# A nanobody against ENY2

The nanobody covered a partly helical surface formed by both ends of the target chain. The target was transcription and mRNA export factor ENY2 from Strongyloididae, possibly just one domain of it.

Target sequence: MNQLNFKTQEQIKEEYINSGEAEKIKKEVCERLEETGYNDRIRKVCLEYIQKKGINNVSLTELFEDVGKDKRSAIDQNIQNEITKKIREFVENNISQTY

Starting nanobody: QVQLVESGGGSVQAGGSLRLSCVASGDTSSIVYMGWFRQAPGKEREGVAALQVSKGRTYYADSVKGRFTVSLDNAKNTVYLQMNSLKPEDTALYYCAANVFLVGPRGSFSVDVYWGQGTQVTVSA

Structure prediction before any mutation:
Amino acid sequence: MNQLNFKTQEQIKEEYINSGEAEKIKKEVCERLEETGYNDRIRKVCLEYIQKKGINNVSLTELFEDVGKDKRSAIDQNIQNEITKKIREFVENNISQTY
Amino acid sequence: QVQLVESGGGSVQAGGSLRLSCVASGDTSSIVYMGWFRQAPGKEREGVAALQVSKGRTYYADSVKGRFTVSLDNAKNTVYLQMNSLKPEDTALYYCAANVFLVGPRGSFSVDVYWGQGTQVTVSA
């Protein structure tokens, strides 16, 4: 007898990883971020914070915290929307089982 | 978060009809599927019907195909289950369920199932 069921978060996340979809999306996002200059922007923000505090006064942890709070570290909304759309499509195609 | 409220359950004789309603509230834009599940005493909960919100595609358990119809009114955030030609074996507690998809920061996501409290359907011979 066929079963109609909604997959759990654990089930769909495992399929997301095992199918290769997670790695594919990660690669596409990284390429998109590089093409739009995001990496260069983050490098400049990091350098700005290091220069203000002095290299001997900054730990890696403090740097990540400060840069992460900076508005310039936000990912472009267009890229976030594309990621959301791709993940949503994967979930919609894989979440329900019917026969 | 999503809240689901079922209504429309009751008692009916075999061959009769009932229509269940489930109103969704809260973060309804995150719902990707809505559906109906049922549980009879001593049995595991089983899926009855489901609807994909974005495309309107419907799914049915074999035991209810041709007798039950699931539909969605997007304007009211309400999913319906029209149950026709009811049989005693359709007697169960019927639950509305919603699959919710959320994306968080840095591309993380969550998929959750939200459940209503259930509405009783009793079909007498």
């Amino acid at each position: 007898m066929n079963q109609l069921n909604f997959k759990t978060q654990e089930q769909i996340k495992e399929e997301y990883i095992n199918s290769g979809e997670a790695e594919k999306i990660k690669k596409e996002v990284c390429e998109r971020l590089e093409e739009t200059g995001y990496n260069d922007r983050i490098r400049k923000v990091c350098l700005e914070y290091i220069q203000k505090k002095g290299i001997n006064n900054v730990s890696l942890t403090e740097l990540f915290e400060d840069v992460g709070k900076d508005k310039r570290s936000a990912i472009d909304q267009n890229i976030q929307n594309e990621i959301t759309k791709k993940i949503r499509e994967f979930v919609e195609n894989n979440i329900s089982q019917t026969y | 978060q999503v809240q689901l409220v079922e209504s429309g359950g009751g008692s009916v004789q075999a061959g009769g009809s009932l229509r269940l309603s489930c109103v969704a509230s809260g973060d309804t834009s995150s719902i990707v599927y809505m559906g109906w599940f049922r549980q009879a005493p001593g049995k595991e909960r089983e899926g009855v019907a489901a609807l994909q919100v974005s495309k309107g595609r419907t799914y049915y358990a074999d035991s209810v195909k041709g007798r039950f119809t699931v539909s969605l009114d997007n304007a009211k955030n309400t999913v319906y289950l029209q149950m026709n030609s009811l049989k005693p074996e359709d007697t169960a507690l019927y639950y509305c369920a919603a699959n919710v998809f959320l994306v968080g920061p840095r591309g993380s996501f969550s998929v959750d199932v939200y459940w209503g409290q259930g509405t009783q359907v009793t079909v007498s011979a």

Nothing was measured at the bench: every structure and outcome here was computed. Numbering runs sequentially along each chain, not by an antibody scheme, and residues belong to the binder unless marked as the target's. Each mutant was made from and compared with the parent, the best design up to that point.

## CDR2 and target Glu92

Gln52 to Ser shortened a CDR2 residue that only grazed target Glu92. With this mutation introduced, predicted binding held about steady, and the parent was kept. Serine also just brushed target Glu92, suggesting that neither polar side chain contributed much. Tyr33 lost contact with target Ser96, and Asn99 and Val111 with target Ile95, at no evident cost.

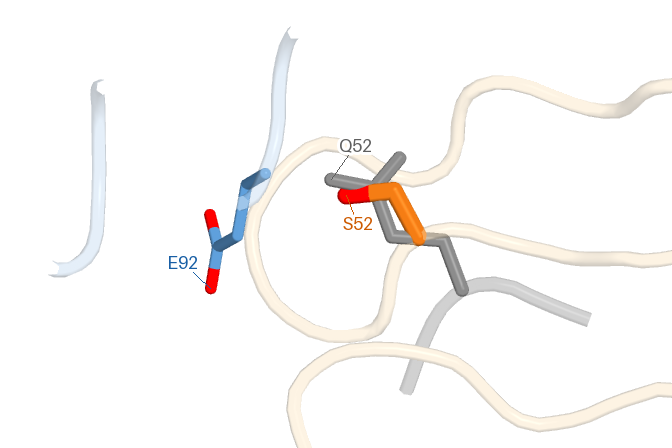
Gln52 to Ser beside target Glu92, with the old side chain in gray, the new one in orange and the target in blue. These views use one predicted model apiece and draw its polar contacts as dashes; the text follows the consensus of the predictions, so the two can differ.

Gln52 to Met replaced the same lightly engaged glutamine. In the model, it appeared to leave the nanobody better at binding, and this mutant became the parent. Methionine packed against target Glu92, probably because its flexible, nonpolar chain could lie along the carbon stem of the glutamate.

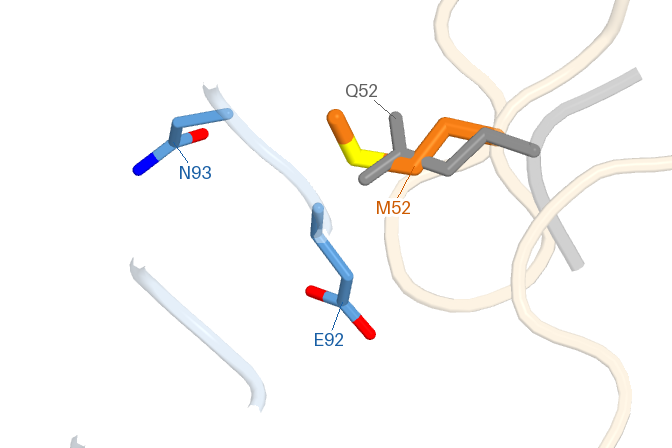
Gln52 to Met with target Glu92 and Asn93.

## CDR3, CDR1 and the helical face

Phe109 to Gln removed a CDR3 ring that lay against target Ile12, Lys13, Tyr16 and Ile87, at a position whose backbone hydrogen-bonded to target Lys13. The mutation was predicted to be highly detrimental to binding and was dropped. The mutant could not be placed reliably on the target, so its contacts could not show whether losing the ring or gaining the glutamine was responsible.

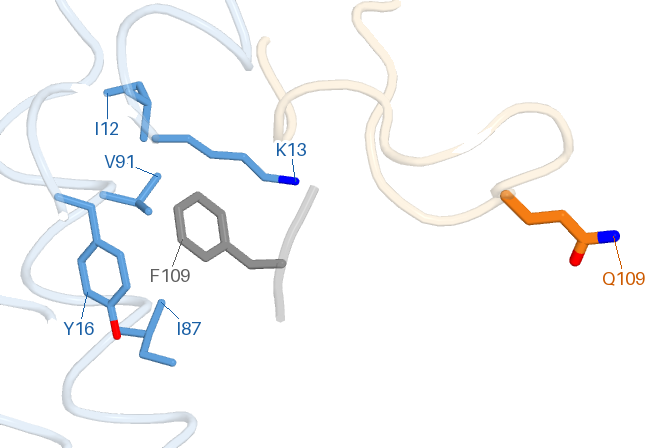
Phe109 to Gln laid onto the parent's pose, with target Ile12, Lys13, Tyr16 and Ile87.

Val32 to Thr and Phe101 to Tyr were made together. Val32 in CDR1 rested on target Arg88 and Glu92, and Phe101 in CDR3 on target Ile87, Arg88 and Val91. The computed verdict was that binding worsened, and the parent stayed. No dependable structure emerged. Each mutation put a hydroxyl into a nonpolar contact, which can be costly without a hydrogen-bond partner, but their effects could not be separated.

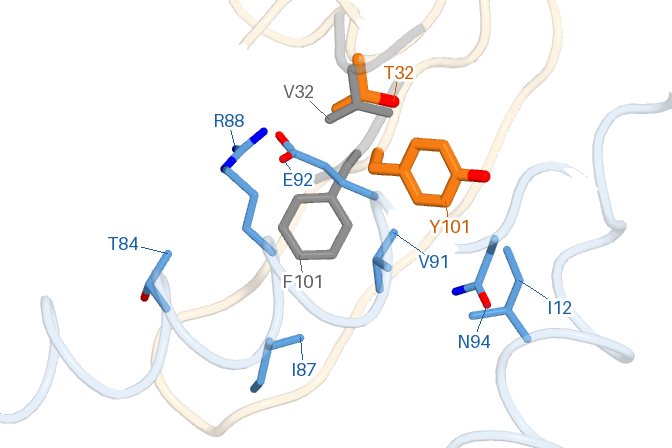
Val32 to Thr and Phe101 to Tyr, with target residues including Ile87, Arg88, Val91 and Glu92.

Val111 to His changed a CDR3 residue that touched target Gln9 and Ile95 and made a backbone hydrogen bond to that glutamine. The outcome was a steep decline in predicted binding, so valine was retained. The modelled complex was too uncertain to read, though a larger, polar ring may have fitted poorly into a space that suited valine.

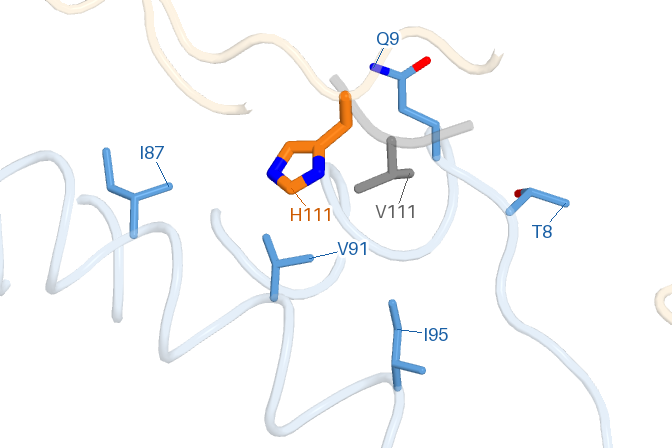
Val111 to His, with target residues including Gln9, Val91 and Ile95.

Tyr33 to Gln was paired with Phe101 to Trp. Tyr33 in CDR1 contacted target Phe6, Glu92, Ile95 and Ser96 and hydrogen-bonded to the backbone of target Glu92, while Phe101 sat on target Ile87, Arg88 and Val91. With both mutations made, the nanobody was expected to bind far worse, and neither was kept. Its position on the target was unresolved. Losing the ring at 33, crowding the helix with tryptophan at 101, or both could have been responsible.

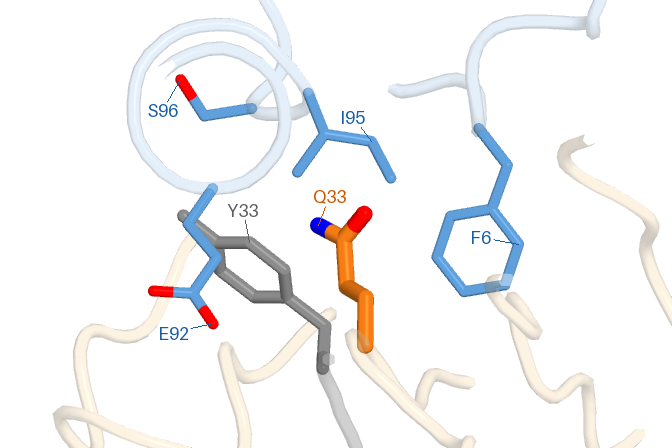
Tyr33 to Gln with target Phe6, Glu92, Ile95 and Ser96.

Phe109 to Asn again removed the ring that met target Ile12, Lys13, Tyr16 and Ile87. Introducing it left predicted binding roughly level, and the parent was unchanged. Asparagine kept only the contact with target Ile87, while Val111 gained target Val91 and Val103 lost target Thr84. The ring therefore seemed dispensable. The contacts did not explain why glutamine, just one carbon longer, had fared so much worse.

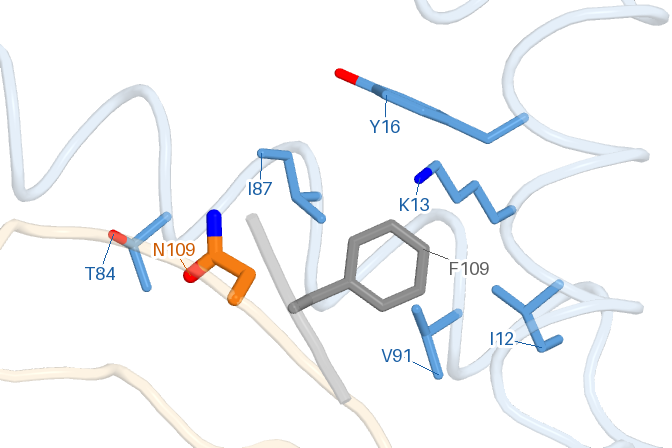
Phe109 to Asn, with target residues including Ile12, Lys13, Tyr16 and Ile87.

Gly107 to Leu added a side chain where CDR3 only skimmed target Ile87. In the model, it appeared to leave the nanobody much worse at binding, and it was discarded. There was no trustworthy pose to inspect. Leucine may have lacked room, or the loop may have needed a backbone shape that glycine adopts more easily.

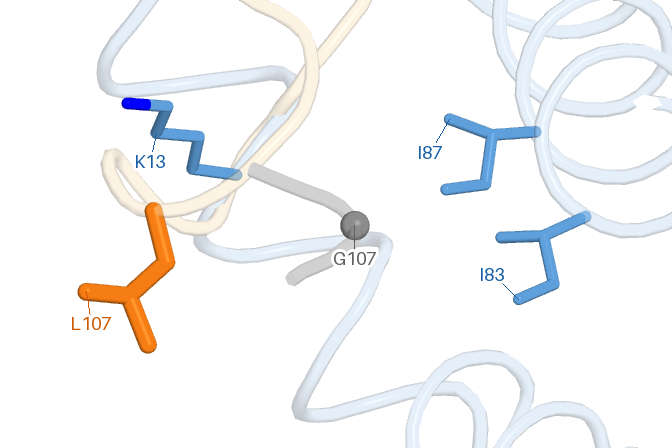
Gly107 to Leu laid onto the parent's pose, with target Lys13, Ile83 and Ile87.

Tyr33 to His and Phe109 to Tyr exchanged two rings at once. Tyr33 had touched target Phe6, Glu92, Ile95 and Ser96, and Phe109 had touched target Ile12, Lys13, Tyr16 and Ile87. The pair was predicted to benefit binding, and both joined Met52 in the new parent. His33 preserved the tyrosine's contacts, including its hydrogen bond, except for target Ser96. Tyr109 kept only target Ile87 of the old partners, but packed against and hydrogen-bonded to target Thr84.

Elsewhere, Met52 reached target Asn93, Tyr59 target Ile95 and Val111 target Ile12, while Asn99 and Val111 left target Ile95 and Val103 left target Thr84. The new hydrogen bond may have helped, but neither mutation was tested alone.

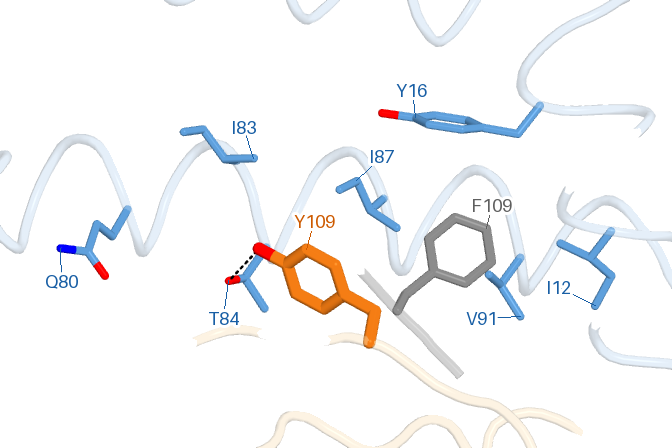
Phe109 to Tyr, with target residues including Ile12, Tyr16, Thr84 and Ile87.

## The loops around target Arg88 to Asn93

Met52 to Ser shortened the CDR2 side chain that now lay against target Asn93. The verdict on predicted binding was a large loss, and methionine stayed. The mutant had no reliable placement. Serine was probably too short to replace the methionine's packing, consistent with its having matched only the lightly engaged glutamine earlier. The size of the loss suggested that this parent depended heavily on position 52.

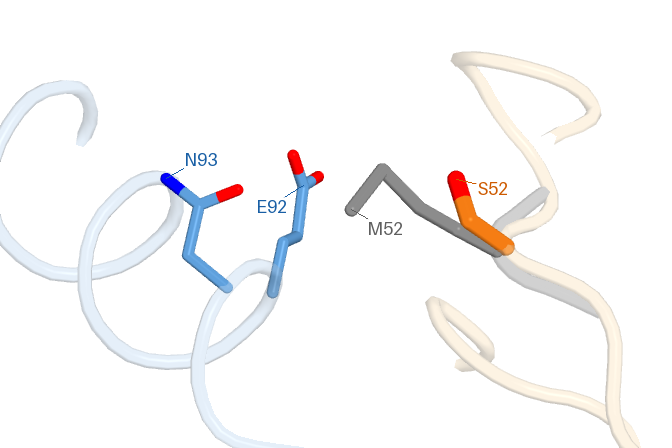
Met52 to Ser laid onto the parent's pose, with target Glu92 and Asn93.

Ile31 to Asp in CDR1 came with Arg57 to Lys in CDR2. The old residues made only glancing contact, with target Arg88 and Asn93 respectively. The result was a sharp decline in computed binding, and both mutations were dropped. No clear pose was obtained, and such light contacts did not account for the loss. Either residue may have supported the shape of its own loop.

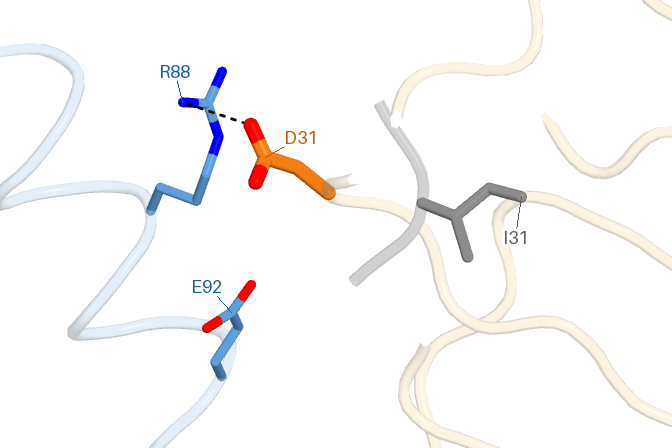
Ile31 to Asp with target Arg88 and Glu92.

Ser29 to Asp altered a CDR1 residue whose backbone hydrogen-bonded to target Arg88. With this mutation made, the nanobody was expected to bind better, and the mutant became the parent. The backbone bond persisted. His33 gained packing and a hydrogen bond with target Ser96, Tyr59 moved from target Ile95 to Ser96, and Val111 lost target Val91. A negative charge might have complemented the target's arginine at a distance, but no salt bridge was seen, and a small adjustment of the loop was also plausible.

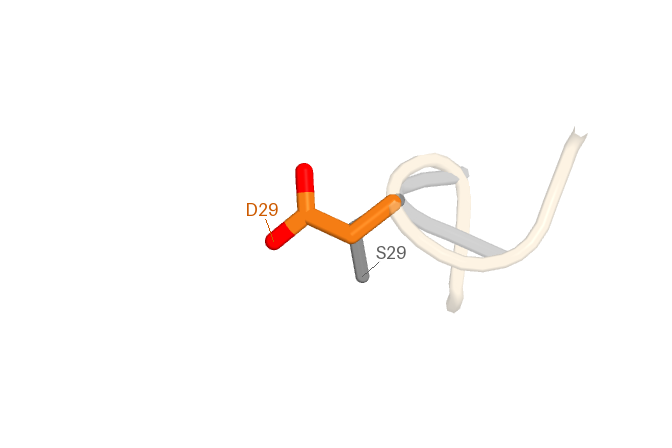
Ser29 to Asp, with no target residue near enough to be drawn.

Val32 to His enlarged the CDR1 side chain that rested on target Arg88 and Glu92. Introducing it gave much looser predicted binding, so the parent stood. The complex could not be modelled with confidence. Histidine was perhaps too bulky or too polar here, and the earlier double mutant containing Thr32 was at least compatible with a preference for a small nonpolar residue.

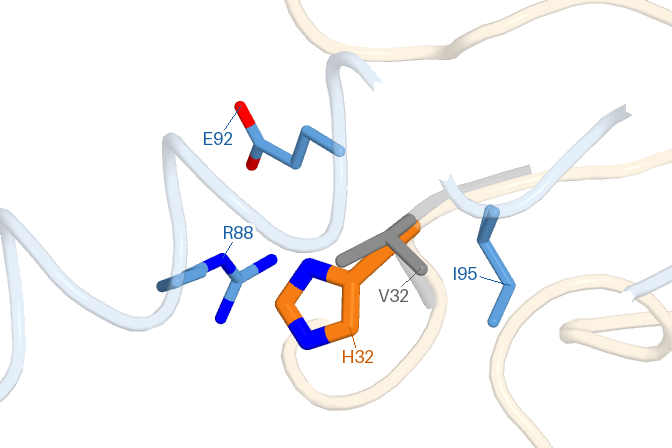
Val32 to His laid onto the parent's pose, with target Arg88, Glu92 and Ile95.

Phe101 to Arg was combined with Tyr109 to Phe in CDR3. Phe101 covered target Ile87, Arg88 and Val91, while Tyr109 touched target Thr84 and Ile87 and hydrogen-bonded to the threonine. In the model, the pair appeared to leave the nanobody far worse at binding, and it was rejected. No credible pose resulted. Arginine would have put a positive charge on a nonpolar patch beside target Arg88, and phenylalanine could not make the tyrosine's hydrogen bond. Since earlier parents carried Phe109, arginine was the likelier cause, though it was not isolated.

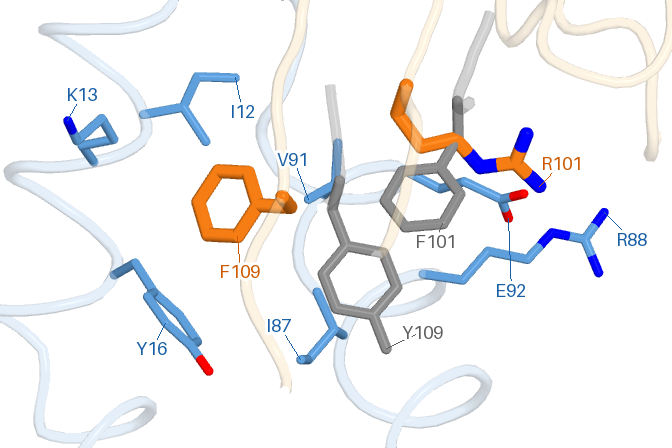
Phe101 to Arg and Tyr109 to Phe, with target residues including Ile12, Ile87, Arg88 and Val91.

Ile31 to Glu changed a CDR1 residue whose backbone now hydrogen-bonded to target Arg88. It was predicted to be strongly detrimental to binding and was not kept. The mutant's contacts could not be determined. Both mutants with an acid at 31 had fared badly despite the nearby target arginine, which suggested that isoleucine helped to hold the loop in shape.

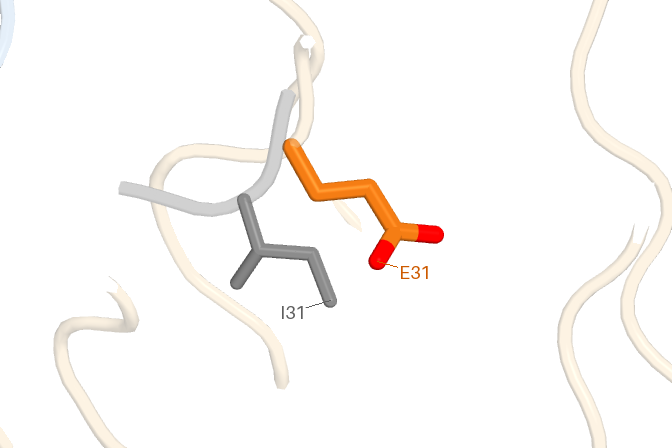
Ile31 to Glu, with no target residue within drawing range.

## The CDR1 rim and the base of CDR3

Thr28 to Ile changed a CDR1 residue with no consistent target contact. The computed verdict was about steady binding, and the parent was retained. Isoleucine found no lasting partner either, probably because the position lay outside the interface.

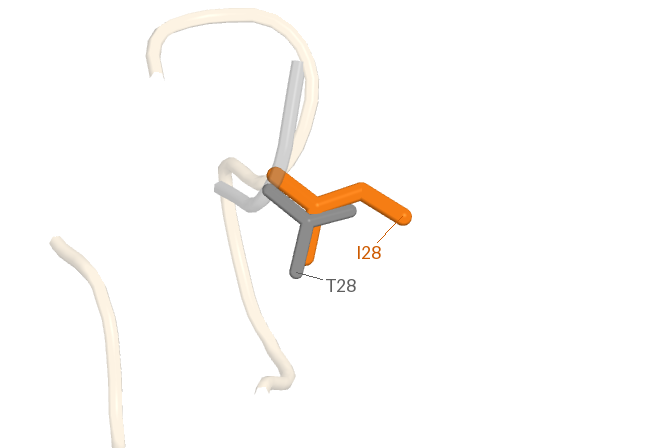
Thr28 to Ile, with no target residue close enough to show.

Asn99 to Ala trimmed a CDR3 residue that leaned on target Phe6. The outcome was essentially no change in predicted binding, and asparagine stayed. Alanine touched target Phe6 and Ile95, Ala50 gained target Phe6, and Val111 gained target Val91. Framework Asp62 picked up target Gln3 but lost its contact with target Met1 and its hydrogen bonds to target Asn2. The amide seemed unnecessary, and the gains and losses may have cancelled.

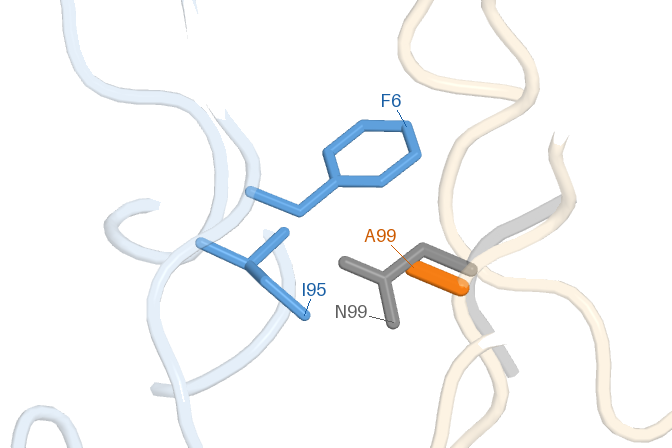
Asn99 to Ala with target Phe6 and Ile95.

## The whole interface

The best design carried Ser29 to Asp, Tyr33 to His, Gln52 to Met and Phe109 to Tyr. It was predicted to bind far better than the starting nanobody, with moderate confidence in the modelled interface.

Final nanobody: QVQLVESGGGSVQAGGSLRLSCVASGDTDSIVHMGWFRQAPGKEREGVAALMVSKGRTYYADSVKGRFTVSLDNAKNTVYLQMNSLKPEDTALYYCAANVFLVGPRGSYSVDVYWGQGTQVTVSA

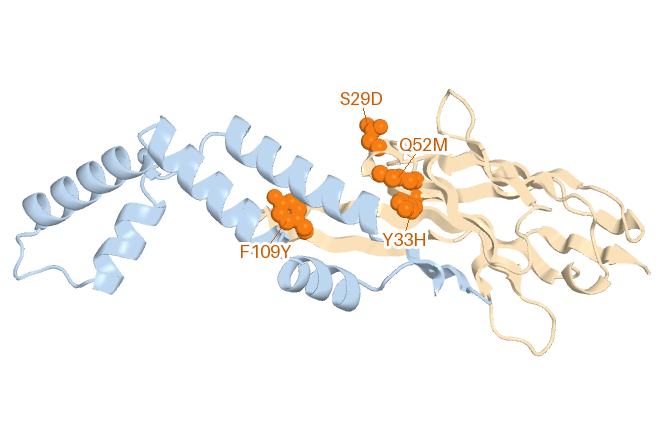
The final complex, with the target in pale blue, the binder in pale orange and the side chains that differ from the start as orange spheres.

The predictions favored nonpolar cover for the target helix from Ile87 to Asn93: a small valine at 32, a flexible methionine at 52 and phenylalanine at 101, although 101 was only ever changed in pairs. They also favored two hydrogen-bonding rings, adopted together, with His33 facing target Phe6, Glu92, Ile95 and Ser96, and Tyr109 facing target Thr84 and Ile87. A compact Val111 suited target Gln9 and Ile95. CDR1 held target Arg88 through its backbone and did best with Asp29 and Ile31. Phe37, Ala50, Tyr59, Asp62 and Val113 met the target's N-terminal stretch, and Ser54 bonded to target Glu92, but none of these was varied.

The predictions argued against an acid at 31, histidine at 32 or 111, serine in place of Met52, leucine at 107 and glutamine at 109, and every pair that replaced Phe101 fared worse. Isoleucine at 28, alanine at 99 and asparagine at 109 were tolerated but brought no predicted gain.